The target is a PqqD family peptide modification chaperone from Clostridiaceae.

Target sequence: MIKDTQYILNPDYELRRLQNQLVLTEKNSANTNSELILLNSTGELIIENLLSKKNFKELLTIVSKAFNIQSDLILDDMNSFINNLLSKNIIIKIEK

Starting binder: SPPFIREIKIEVTLSEEDGEDPDEMERRVVAALYAARERIDRLEAEGVELTDEEIEEIFERAAEAAVEGTSFTVTLRVTIVGGKPYN

Nothing here is measured in a lab: every structure and every outcome is a computed prediction.

## Candidate 1: K84R

Here's the takeaway for K84R in the starting binder, our initial template: predicted binding deteriorates. The binder's K84 sits in a loop and makes no consistent contact with the target. Arginine keeps the charge, yet the candidate cannot be placed reliably on the target, so contacts don't explain the loss. The template stays.

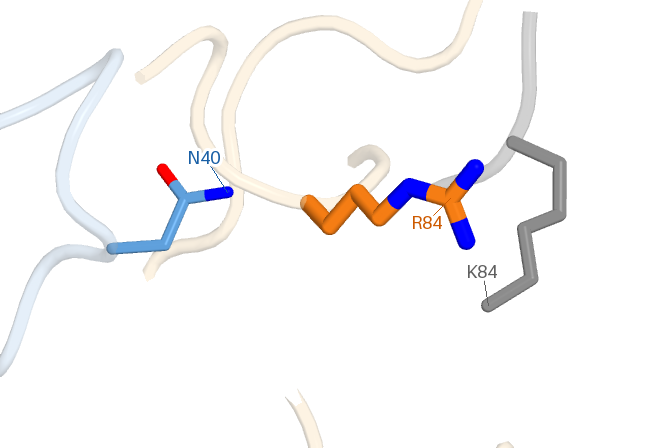
K84R overlaid on the template's pose, with the old side chain in gray, the new one in orange and target N40 in blue. These views use one predicted model apiece and draw its polar contacts as dashes; only those that persist from model to model count as bonds in the text.

## Candidate 2: R6Y, E7A, Y34L

Together, R6Y, E7A and Y34L probably improve binding, going by the prediction. On the binder's first strand, Y6 keeps the backbone pairing with target N40 and rests against that residue. E7A trades a salt bridge to target K88, a hydrogen bond to N84 and contact with I37 and L39 for nonpolar contact with F81.

On the binder's first helix, L34 keeps target L18 and Q21, leaves V23 and L38, and picks up Q19. No single mutation can take the credit, and all three enter the template.

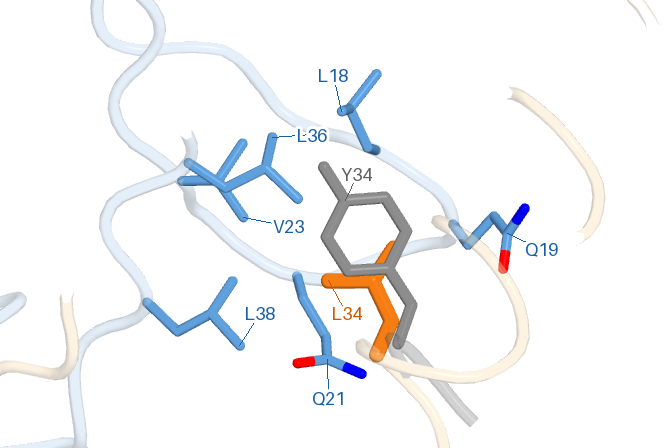
Y34L with target L18, Q19, Q21, V23, L36 and L38.

## Candidate 3: V12M

Effect on affinity of V12M: none expected. This binder strand position pairs with target S34 through its backbone, which either residue can do. A hydrogen bond also appears between binder Y86 and target D77, without evident benefit. The template keeps V12.

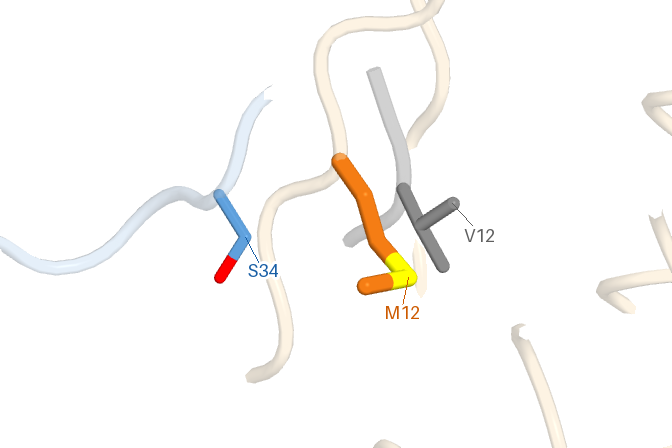
V12M beside target S34.

## Candidate 4: A35P, R37A, F59W

The takeaway for A35P, R37A and F59W: predicted binding deteriorates sharply. In the template's helices, R37 lies against target L38 and N40 and hydrogen-bonds to the L39 backbone, F59 touches target L38, and A35 has no stable partner.

The candidate has no dependable bound position. Proline may disrupt the helix, alanine cannot supply arginine's hydrogen bond, and tryptophan may be too bulky, but these effects can't be separated. None of the mutations is kept.

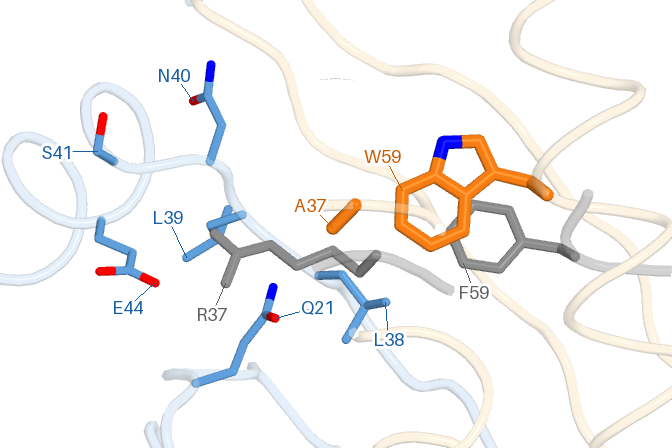
R37A and F59W with target Q21, L38, L39, N40, S41 and E44.

## Candidate 5: L34Y, R37Q, D41E

As modelled, L34Y, R37Q and D41E probably impair binding. All lie on the binder's first helix. Y34 gives up target L18 and Q19 for V23, L38 and a hydrogen bond to the L22 backbone. The shorter Q37 loses the hydrogen bond to target L39, and E41 only grazes target N40. Losing arginine's reach is a plausible cause, though it isn't isolated. The template is unchanged.

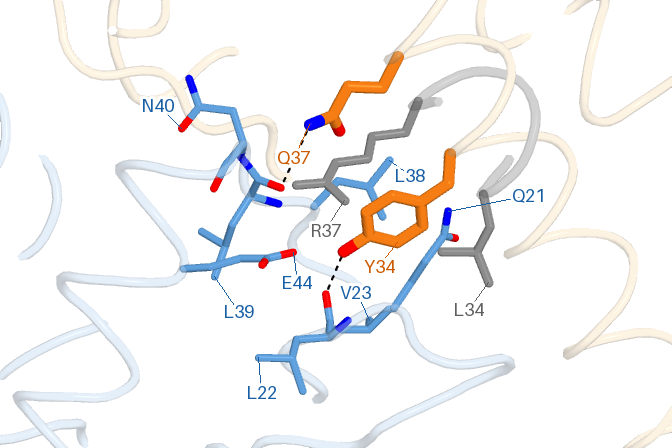
L34Y and R37Q with target Q21, L22, V23, L38, L39, N40 and E44.

## Candidate 6: I5L, A7L

Effect on affinity of I5L with A7L: none expected. In the binder's N-terminal loop, L5 still sits against target T42, M78 and F81 but loses D77. The larger L7 adds target I37 and L39 to its F81 contact, while binder P3 leaves target I69. The gains and losses may cancel, and neither mutation is adopted.

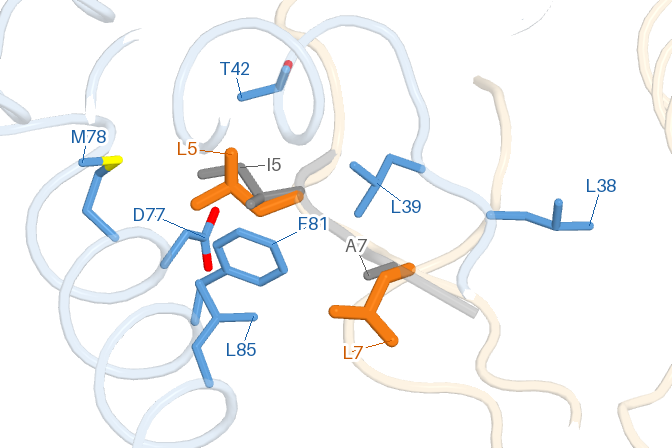
I5L and A7L with target L38, L39, T42, D77, M78, F81 and L85.

## Candidate 7: I8V, K9R, E11T

Here's the takeaway for I8V, K9R and E11T: predicted binding holds steady. Along the binder's first strand, V8 preserves the backbone pairing with target L38. R9 keeps the salt bridge to target E35 and adds hydrogen bonds to Y13 and the K88 backbone, while T11 meets target N33. New polar contacts may barely repay the cost of displacing water. The template stays as it is.

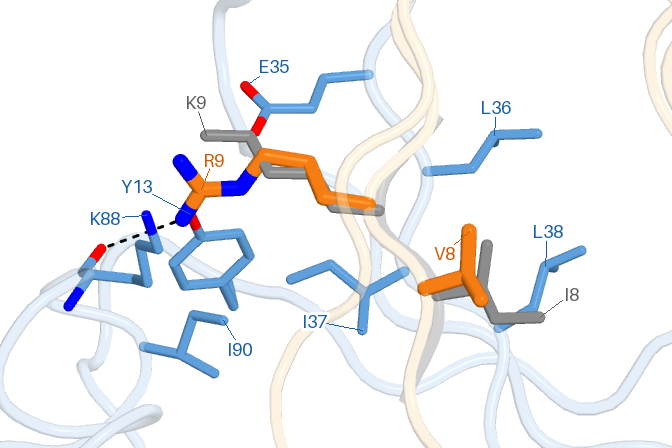
K9R and I8V with target Y13, E35, L36, I37, L38, K88 and I90.

## Candidate 8: V81I

V81I probably improves binding, according to the prediction. On the binder's second strand, both residues lie against target N84 and K88, and isoleucine's extra carbon may fit that helix surface more snugly. Elsewhere, binder R37 gains packing against target L39, and binder Y6 loses its backbone pairing with target N40. I81 joins the template.

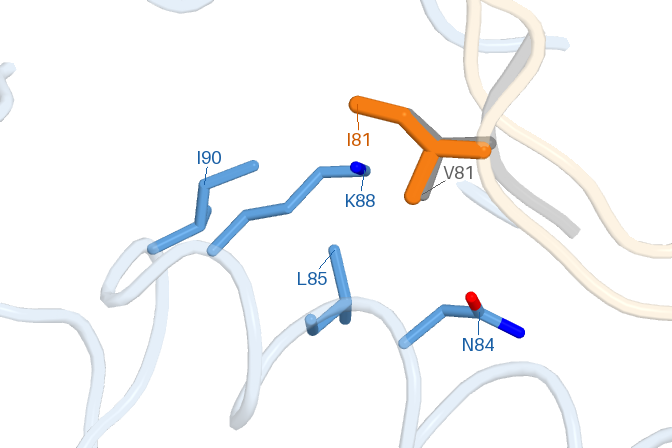
V81I with target N84, L85, K88 and I90.

## Candidate 9: K84R

Effect on affinity of K84R in this template: none expected. The binder's loop lysine now forms a salt bridge with target D77, whereas arginine finds no lasting contact, which suggests the bridge contributes little. The same mutation fares worse in candidate 1, so its effect appears to depend on the surrounding design. K84 remains.

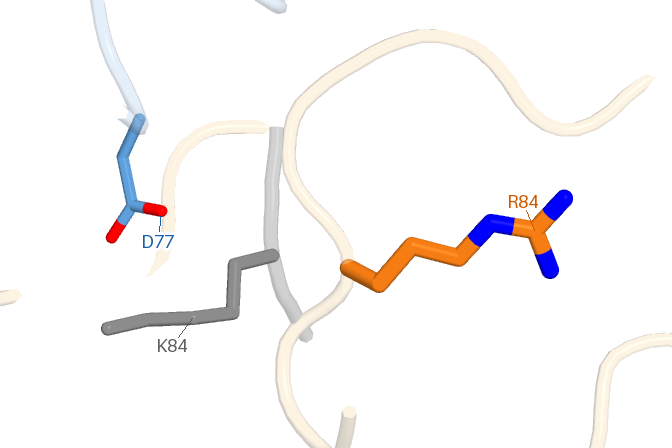
K84R with target D77.

## Candidate 10: F59M

The takeaway for F59M: predicted binding improves. This position on the binder's second helix touches target L38 before and after, so the contacts alone don't explain the gain. Flexible methionine may settle against that leucine more easily than a rigid ring. M59 is carried forward.

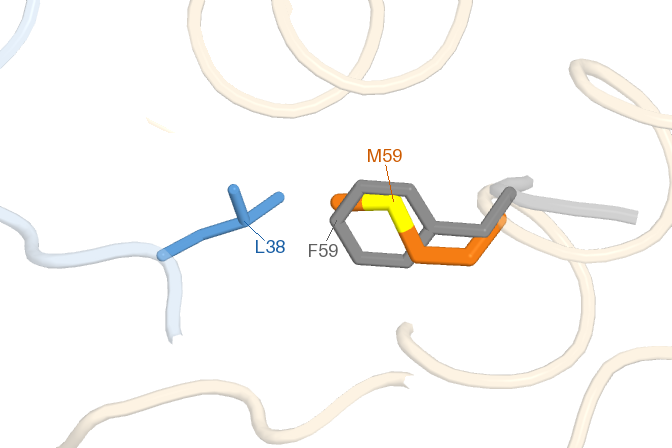
F59M beside target L38.

## Candidate 11: D41E

D41E probably makes no difference to modelled binding. On the binder's first helix, aspartate only brushes target N40. The longer glutamate reaches N40 and S41 and hydrogen-bonds to the latter, but water may satisfy these polar groups about as well. The template retains D41.

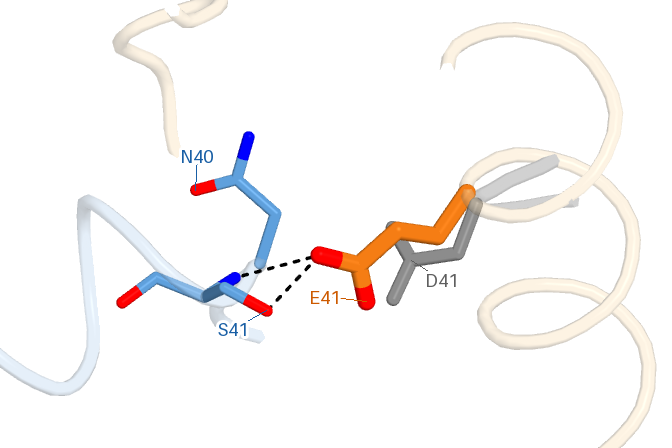
D41E with target N40 and S41.

## Candidate 12: Y6F, L33F, E38Y

Predicted effect on affinity of Y6F, L33F and E38Y: strongly detrimental. The binder's Y6 and L33 make only glancing contact in the template. On the strand, F6 pairs with the backbone of target N40 and meets T42 and F81, while on the helix, F33 presses against target L36 and L38.

However, E38Y removes a hydrogen bond to target Q21, which binder R37 also stops leaning on. In the binder's loop, P3 loses target F67 and F4 loses its hydrogen bond to target T42. The new rings may shift the binder at the expense of established contacts. All three mutations are dropped.

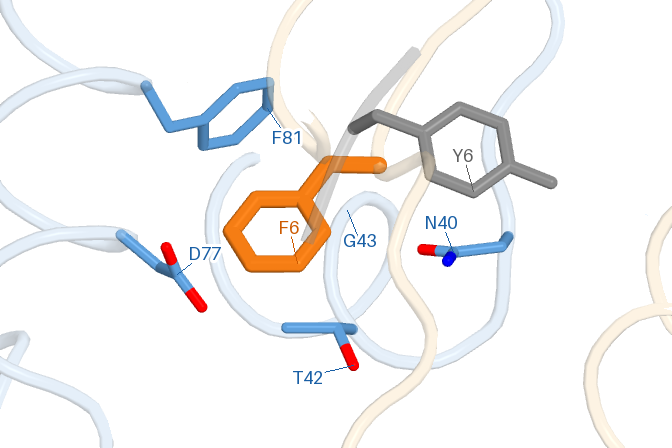
Y6F with target N40, T42, G43, D77 and F81.

## Candidate 13: I10V, E26R

Here's the takeaway for I10V with E26R: predicted binding improves. On the binder strand, V10 keeps the backbone pairing with target L36 and the contact with L38, and now nestles against L36 too. On the helix, E26R replaces a hydrogen bond to target S34 with packing against N33 and S34.

Binder V12 also settles onto target S34, and binder E11 onto target E35 despite their like charges. This end of the strand may be seated more closely, through either mutation or both. The pair enters the template.

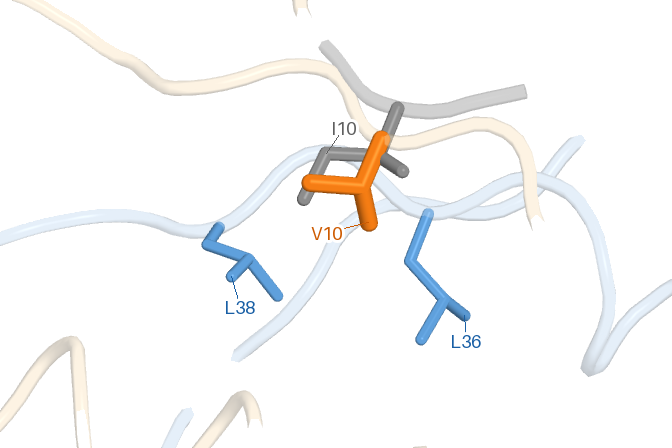
I10V with target L36 and L38.

## Candidate 14: Y6R, V10I, L34F

By the computed result, Y6R, V10I and L34F probably impair binding. R6 restores backbone pairing with target N40, but I10 gives up packing against target L36. F34 adds target V23 and L38 while losing its backbone hydrogen bond to Q21, and binder R37 loses packing against target Q21 and L39. The ring may displace that arginine, though the blame can't be assigned. The template stands.

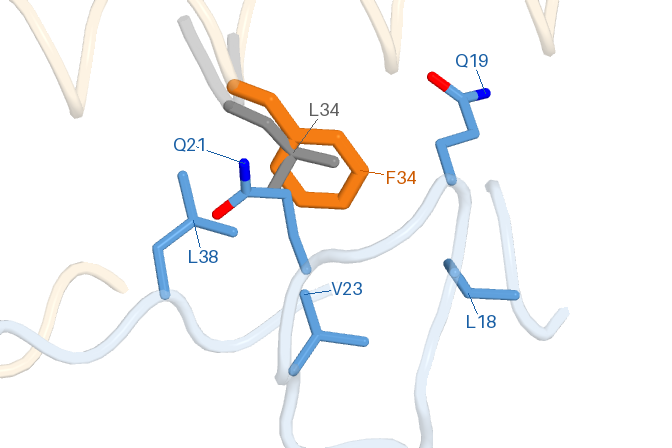
L34F with target L18, Q19, Q21, V23 and L38.

## Candidate 15: F4W, E11R, R26A

Expected effect on affinity of F4W, E11R and R26A: detrimental. In the binder loop, W4 keeps the backbone hydrogen bonds to target N40 and T42. R11 removes the like-charge pairing with target E35 and forms a salt bridge with the target's E26. Binder A26 leaves target N33 and S34 for N31, and binder L14 pairs with target T32.

Meanwhile, binder P3, V10 and V12 lose packing against target I74, L36 and S34, respectively. Those losses may outweigh the better charge match. Nothing is carried forward.

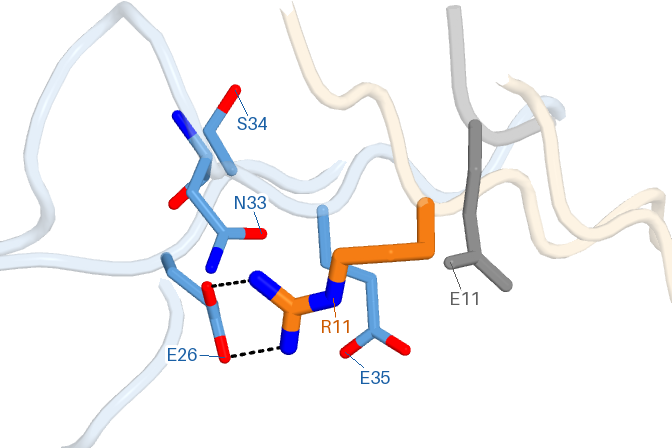
E11R with target E26, N33, S34 and E35.

## Candidate 16: I5N, V10M

I5N with V10M probably impairs binding, and the predicted loss is large. The binder's I5 occupies a largely hydrophobic patch formed by target T42, I74, D77, M78 and F81. Asparagine hydrogen-bonds to T42 and D77 but abandons I74 and M78, plausibly a poor trade. M10 keeps its backbone pairing with target L36 but loses the side-chain contact, so it may share the blame. Binder P3 also leaves target I74. Neither mutation is kept.

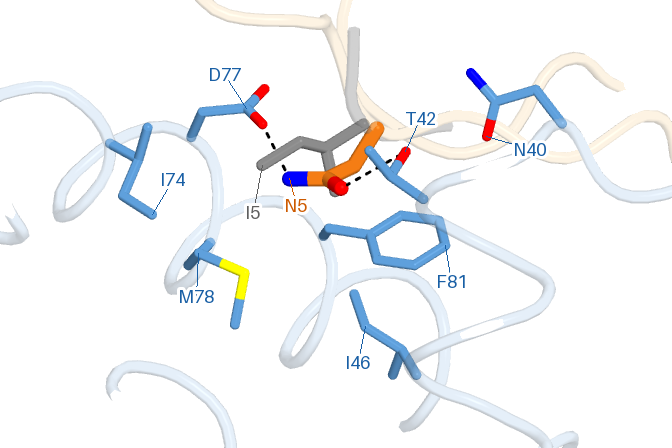
I5N with target N40, T42, I46, I74, D77, M78 and F81.

## The resulting design

The best design overall is candidate 13, which carries R6Y, E7A, I10V, E26R, Y34L, F59M and V81I. Its predicted binding is far better than the starting binder's, and its interface is modelled with confidence.

Final sequence: SPPFIYAIKVEVTLSEEDGEDPDEMRRRVVAALLAARERIDRLEAEGVELTDEEIEEIMERAAEAAVEGTSFTVTLRVTIIGGKPYN

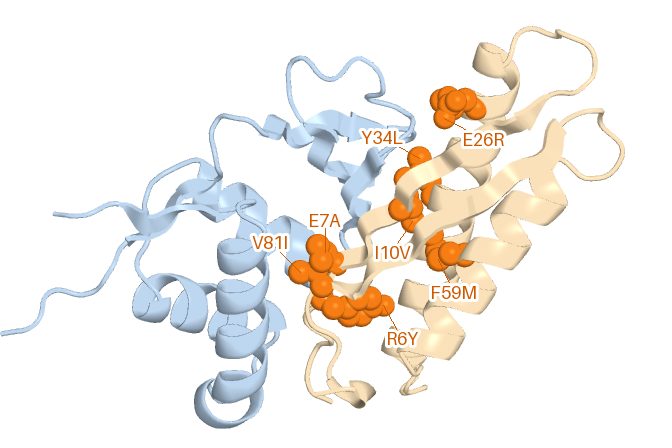
The final complex, with the target in pale blue, the binder in pale orange and side chains that differ from the start as orange spheres.

## What this target wants

The predictions favor a binder strand whose positions 8, 10 and 12 pair, backbone to backbone, with target L38, L36 and S34. Against the target's helices they favor nonpolar side chains: proline at binder position 3, isoleucine or leucine at 5, alanine or leucine at 7, and isoleucine at 81. Methionine is preferred to phenylalanine at binder position 59, facing target L38. Only V81I and F59M show predicted gains as single mutations.

Combined mutations give less direct support for valine at binder position 10, arginine at 26 near target N33 and S34, leucine at 34 near target L18 and Q21, and arginine at 37 to reach the backbone of target L39.

With the same caveat, the predictions argue against a polar residue at binder position 5, larger residues at 10, aromatic rings at 34, shorter side chains at 37 and proline within the first helix. Extra hydrogen bonds and salt bridges often bring no predicted gain here, so avoid giving up existing packing to get them.